Antibody Fv variants against Hymenobacter TonB

The target is the energy transducer TonB from Hymenobacter, possibly a single domain of the full protein. All structures and binding outcomes described here come from calculation, and none from experiment.

Target sequence: MPVYKDGGGEGLMRFIAANTRYPAGHHESGKVFISFVITETGKVTAVYLQRGLGKPFDEEAVRVVKLLGDFTPYVERGIPSKISYTVPVFFPPKRK

Starting Fv: VH: DVQLQESGPSLVKPSQTLSLTCSVTGDSGGNDVWSWIRKFPGNRLEYMGYVYLLNQTVYNPSLKSRISITRDTSKNQYYLDLNSVTTEDTATYYCANEVNFYWGQGTLVTVSA VL: DIVLTQSPATLSVTPGNSVSLSCRASQSVGKLLHWYQQKSHESPRLLIKYASTLASGIPSRFRGRGRGTRFRLSINSVETEDFGMYFCQQDSDEPDTFGGGTKLEIK

Numbering runs sequentially along each chain and follows no antibody scheme. The target site includes a helix bearing Leu12 and Met13, a strand running through Tyr85, Thr86 and Pro88, and an adjoining surface with Phe33 and the basic residues Lys31, Arg51 and Lys94. Heavy-chain CDR-H1 and CDR-H2 lie against the helix and strand, while CDR-H3 and the light chain face the basic surface. Each mutant is built on, and compared with, the best design so far, called the working design.

1. This mutant combines heavy-chain N31H and L54S with light-chain S92H. Asn31 grazes target Gln50 and Thr86, Leu54 rests on target Gly8 and Gly9, and Ser92 hydrogen-bonds to the target's Ser29 backbone. Predicted binding strength seems lower than for the working design. His92 keeps that bond and His31 makes only light contact, while Ser54 leaves the glycines. Lost nonpolar cover is a possible cause, though no change is isolated.

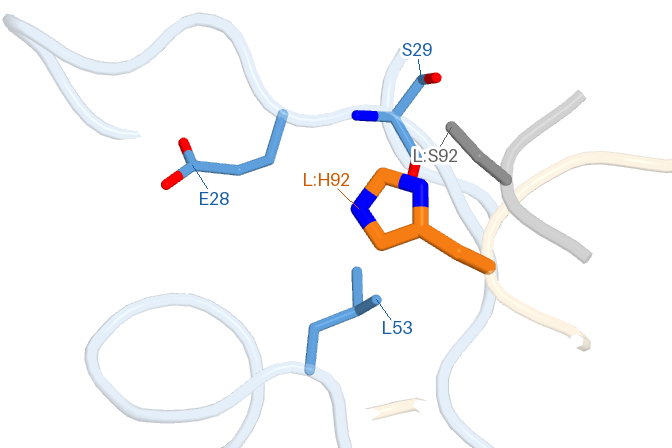
Light-chain S92H near target Glu28, Ser29 and Leu53, with the old side chain gray, the new one orange and target residues blue. In every panel, a dashed line is a polar contact in that particular model; the text follows the consensus of the predictions, so the two can differ.

2. The changes are heavy-chain Q56Y and F101N and light-chain D93E. Gln56 lies against target Gly9, Phe101 against target Arg51, and Asp93 has no lasting contact. Our calculations indicate that the combination strongly disfavors complex formation. Tyr56 adds a hydrogen bond to the target's Glu10 backbone and Glu93 brushes target Ser29, but Asn101 loses Arg51 and heavy-chain Leu54 leaves the glycines. An aromatic ring is a good partner for arginine, so its removal may contribute.

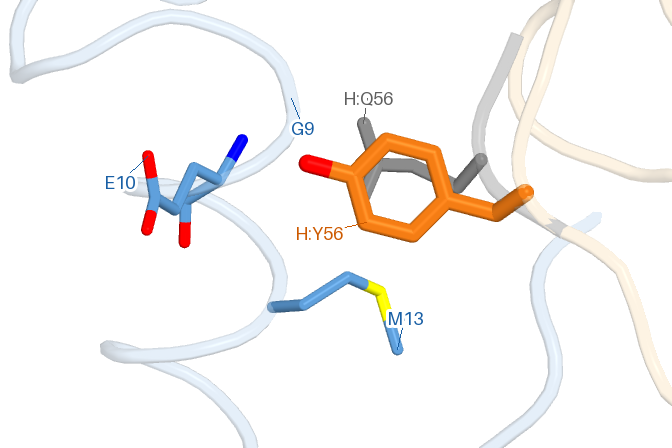
Heavy-chain Q56Y with target Gly9, Glu10 and Met13.

3. Light-chain L32V shortens a CDR-L1 side chain that packs against target Leu53. The mutant behaves as an improved binder in the model and becomes the working design. Val32 only skims target Ser29 and Leu53, but light-chain Tyr50 now packs against target Arg51 and Gly52, and heavy-chain Val99 gains a backbone hydrogen bond to Arg51. In this setting, the smaller residue may let neighboring loops settle around the arginine.

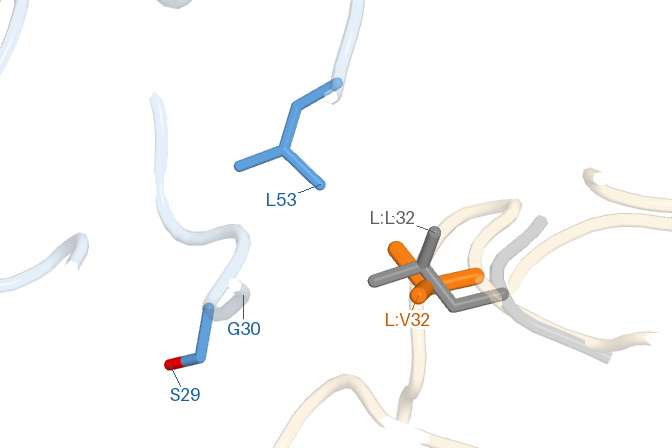
Light-chain L32V with target Ser29, Gly30 and Leu53.

4. Heavy-chain D32Y and V33A accompany light-chain S92R. Asp32 contacts target Tyr85, Val33 contacts target Phe33 and Thr86, and Ser92 bonds to the target backbone at Ser29 and Gly30. These changes leave the Fv a weaker predicted binder. Tyr32 loses Tyr85, Ala33 retains only Phe33, and Arg92 contacts Ser29 without the Gly30 bond. The bond from heavy-chain Val99 to target Arg51 also disappears, suggesting a looser fit at several points.

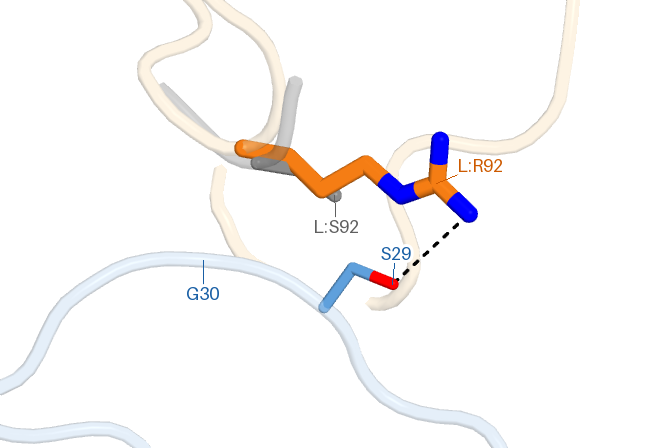
Light-chain S92R with target Ser29 and Gly30.

5. This mutant carries heavy-chain D32F and F101Q and light-chain Y50W. Asp32 touches target Tyr85, Phe101 touches target Arg51, and Tyr50 both packs and hydrogen-bonds with target Arg51 and Gly52. Modelled binding strength seems far lower than for the working design. Phe32 only grazes target Thr86. Gln101 still reaches Arg51, but Trp50 shifts to target Gly52 and Leu53. The arginine thus loses its aromatic partners and the tyrosine hydrogen bond, a likely part of the cost.

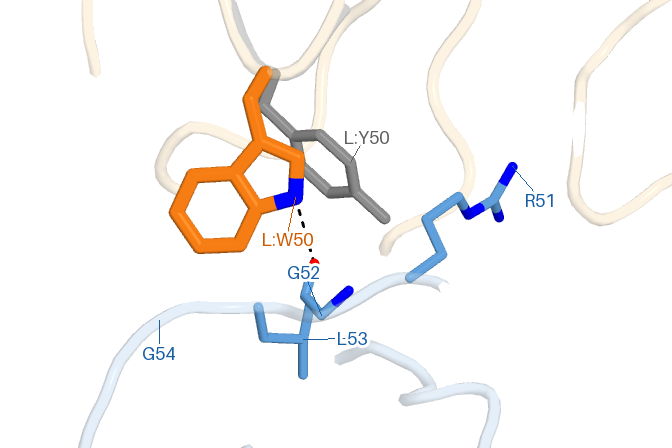
Light-chain Y50W with target Arg51, Gly52, Leu53 and Gly54.

6. Heavy-chain Y50P and L53F are combined with light-chain D91G. Tyr50 lightly touches target Lys31, Pro88 and Phe90, Leu53 sits among target Leu12, Phe36, Phe71, Tyr85 and Val87, and Asp91 forms a salt bridge with target Arg51. The calculations indicate that this set disfavors complex formation. Phe53 keeps the same hydrophobic neighbors, whereas Pro50 loses contact and Gly91 cannot pair with Arg51. The missing charge is a plausible cause, although proline could also distort the heavy-chain strand.

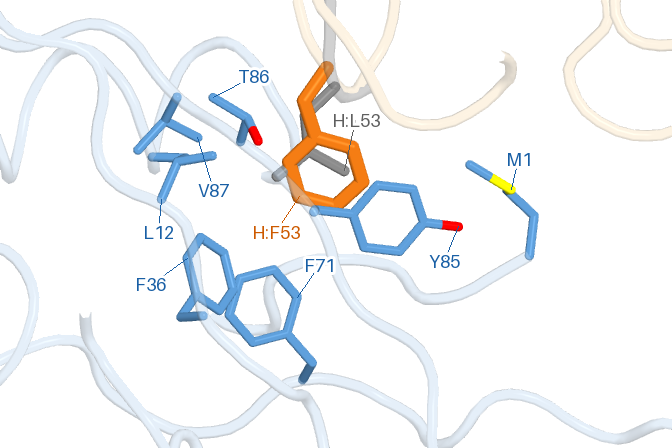
Heavy-chain L53F among target residues including Leu12, Phe36, Phe71, Tyr85 and Val87.

7. The changes are heavy-chain D32R and light-chain S92N and E94T. Asp32 rests on target Tyr85, Ser92 bonds to target Ser29 and Gly30, and Glu94 pairs with target Lys94. The mutant is predicted to behave as a severely compromised binder. Arg32 leaves Tyr85, Asn92 holds Ser29 but not Gly30, and Thr94 makes no lasting contact. Removing acids while adding an arginine probably suits this basic target surface poorly.

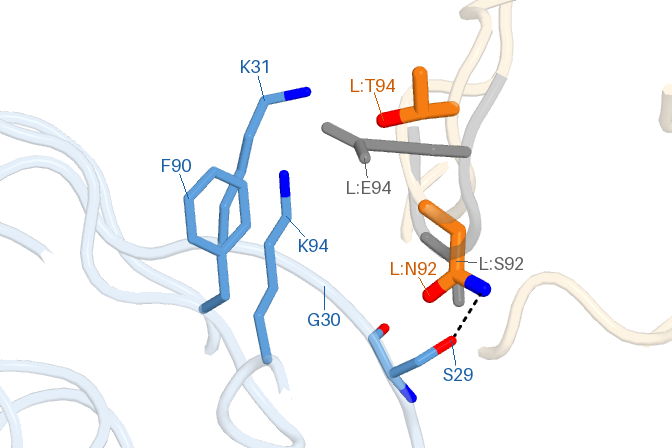
Light-chain S92N and E94T with target Ser29, Gly30, Lys31, Phe90 and Lys94.

8. Heavy-chain G30T adds a side chain where glycine skims target Ser84, Tyr85 and Thr86. It leaves the Fv an about equally good predicted binder and is not retained. Thr30 has no steady contact, while neighboring Asn31 picks up target Ile83 and the Ser84 backbone, which may compensate.

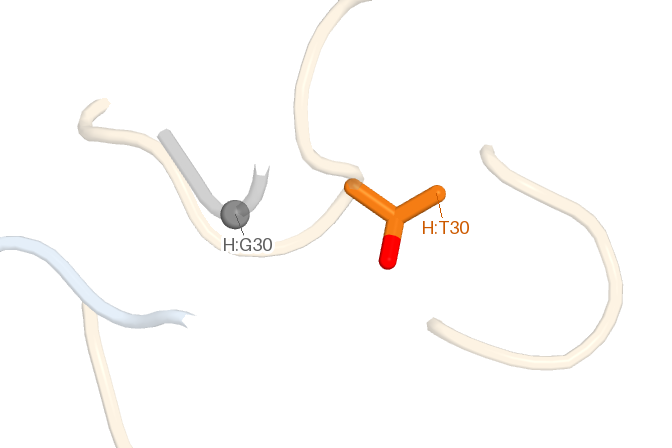
Heavy-chain G30T, with the old binder laid onto the new pose and no target residue close enough to draw.

9. Heavy-chain D32S and L53P come with light-chain D91E. Asp32 contacts target Tyr85, Leu53 occupies the hydrophobic patch around target Leu12 and Phe71, and Asp91 pairs with target Arg51. Computed binding strength seems higher, and all three changes enter the working design. Ser32 only brushes target Thr86. Pro53 lies against target Tyr85 and Thr86, while heavy-chain Leu54 takes up Leu12 and Tyr85. The longer Glu91 bridges target Lys31 as well as Arg51, although heavy-chain Glu98 loses its salt bridge to Arg51. The repacked loop or the acid's added reach could each explain the gain.

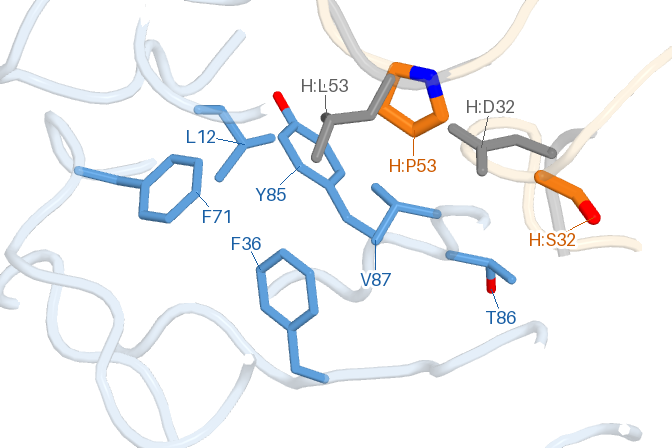
Heavy-chain L53P and D32S with target Leu12, Phe36, Phe71, Tyr85, Thr86 and Val87.

10. Light-chain E91S, S92T and E94R all fall in CDR-L3. Glu91 pairs with target Lys31 and Arg51, Ser92 bonds to target Ser29 and Gly30, and Glu94 pairs with target Lys31 and Lys94. Our calculations indicate that the changes disfavor complex formation. Ser91 and Thr92 make backbone hydrogen bonds to Lys31, and Arg94 finds no partner. Heavy-chain Glu98 regains its bridge to Arg51, but this apparently cannot offset the lost light-chain charge pairs.

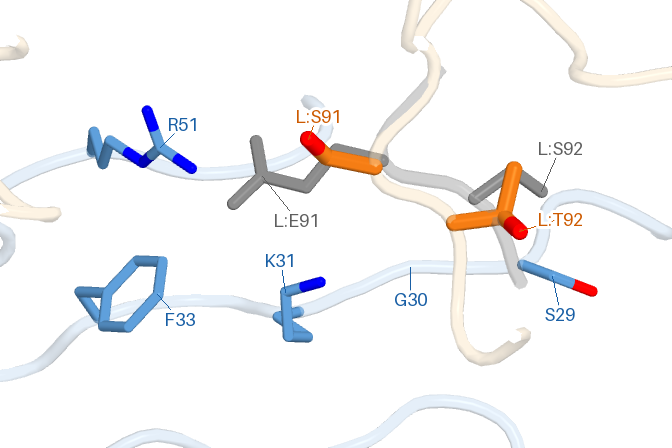
Light-chain E91S and S92T with target Ser29, Gly30, Lys31, Phe33 and Arg51.

11. Heavy-chain G30T is tested in the current background, where Gly30 has no steady contact. The mutant behaves in the model as a binder roughly equivalent to the working design, which stays unchanged. Thr30 also remains clear of the target, probably explaining the tolerance.

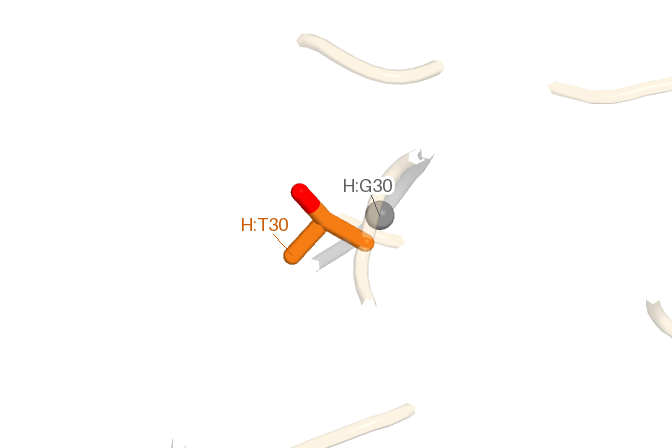
Heavy-chain G30T, with no target residue near enough to be drawn.

12. Heavy-chain Y52F and E98M are combined with the light-chain reversion V32L. Tyr52 packs against target Met13, Val87 and Pro88, Glu98 touches target Phe33 and bonds through its backbone to target Arg51, and Val32 touches target Leu53. The changes leave the Fv about as good a predicted binder and are not retained. Phe52 and Leu32 preserve their contacts, and Met98 keeps the backbone bond, which needs no acidic side chain, but loses Phe33. Light-chain Glu91 also releases target Lys31. The earlier advantage of Val32 may depend on context or be masked here.

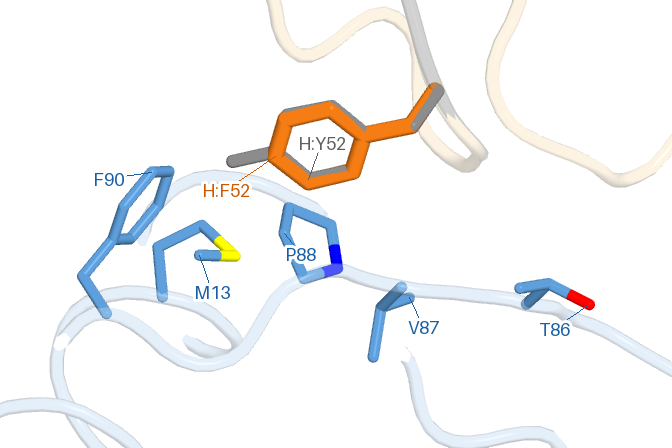
Heavy-chain Y52F with target Met13, Thr86, Val87, Pro88 and Phe90.

13. This mutant carries heavy-chain F101V and light-chain E91R and S92F. Phe101 lies against target Arg51, Glu91 pairs with target Lys31 and Arg51, and Ser92 bonds to target Ser29 and Gly30. Predicted binding strength seems far lower than for the working design. The model cannot place the mutant reliably, so its contacts are unknown. Repulsion between Arg91 and the basic target residues is plausible, as are crowding by Phe92 and loss of the ring at 101.

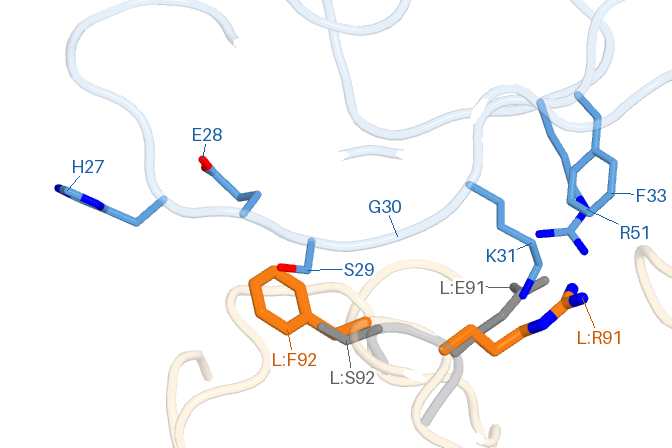
Light-chain E91R and S92F laid onto the earlier design's pose, near target Ser29, Gly30, Lys31, Phe33 and Arg51.

14. Heavy-chain Y52F alone removes the hydroxyl from a ring that contacts target Met13, Val87 and Pro88. The calculations indicate that it is about neutral toward complex formation, and the working design stands. Phe52 keeps the same neighbors, suggesting that the ring does the work on this nonpolar surface.

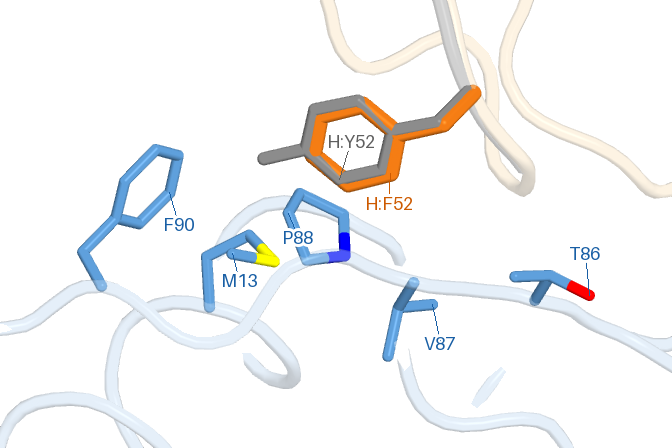
Heavy-chain Y52F alone, with target Met13, Thr86, Val87, Pro88 and Phe90.

15. Heavy-chain G29V, N31S and Y52F are made together. Gly29 has no steady contact, Asn31 bonds to the target backbone at Ser84 and Thr86 and touches target Tyr85, and Tyr52 rests on target Met13, Val87 and Pro88. The mutant behaves as an improved binder in the model and is carried forward. Val29 stays clear of the target, Ser31 keeps the hydrogen bonds, Phe52 retains Met13 and Pro88, and heavy-chain Leu54 gains target Val3. These contacts do not clearly explain the gain. Since Y52F alone is neutral, the CDR-H1 changes probably contribute, perhaps by shaping the loop.

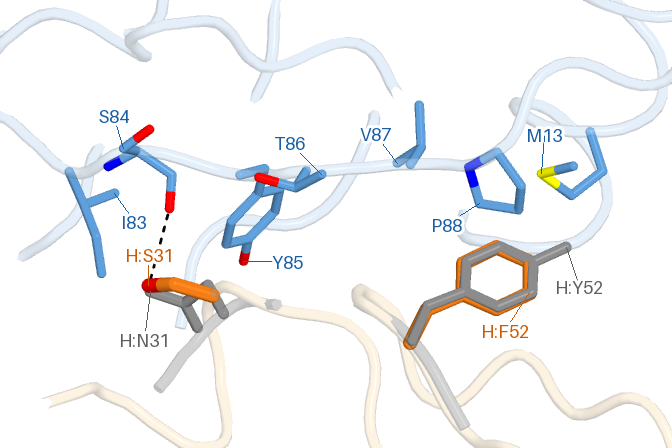
Heavy-chain N31S and Y52F with target residues including Met13, Ser84, Tyr85, Thr86 and Pro88.

Mutant 15 is the best design overall, with a confidently modelled interface and much better predicted binding than the start. It carries heavy-chain G29V, N31S, D32S, Y52F and L53P and light-chain L32V and D91E.

Final Fv: VH: DVQLQESGPSLVKPSQTLSLTCSVTGDSVGSSVWSWIRKFPGNRLEYMGYVFPLNQTVYNPSLKSRISITRDTSKNQYYLDLNSVTTEDTATYYCANEVNFYWGQGTLVTVSA VL: DIVLTQSPATLSVTPGNSVSLSCRASQSVGKVLHWYQQKSHESPRLLIKYASTLASGIPSRFRGRGRGTRFRLSINSVETEDFGMYFCQQESDEPDTFGGGTKLEIK

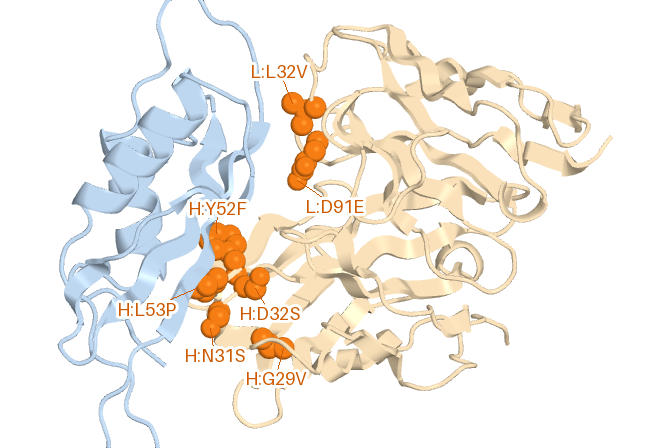
The final complex, with the target pale blue, the binder pale orange and side chains that differ from the start as orange spheres.

The predictions favor a binder that meets the target's basic surface with acids and aromatic rings. Light-chain Glu91, Glu94 and Asp96 pair with target Lys31, Arg51 and Lys94, while light-chain Tyr50, heavy-chain Phe101 and the backbone of heavy-chain residues 98 and 99 surround Arg51. Serine at light-chain 92 suits the target backbone at Ser29 and Gly30, and valine is favored at light-chain 32 in at least one background.

Along the target's helix and strand, the predictions favor nonpolar heavy-chain residues: Val33, either Tyr or Phe at 52, and Pro53 with Leu54. Heavy-chain Ser31 supplies hydrogen bonds to the strand, while position 30 tolerates glycine or threonine. The changes to avoid are removing or reversing the acids at light-chain 91 and 94, replacing the aromatic residues around target Arg51, and enlarging light-chain 92 or heavy-chain 32. These cautions all rest on combined changes, so the cost of each alone remains uncertain.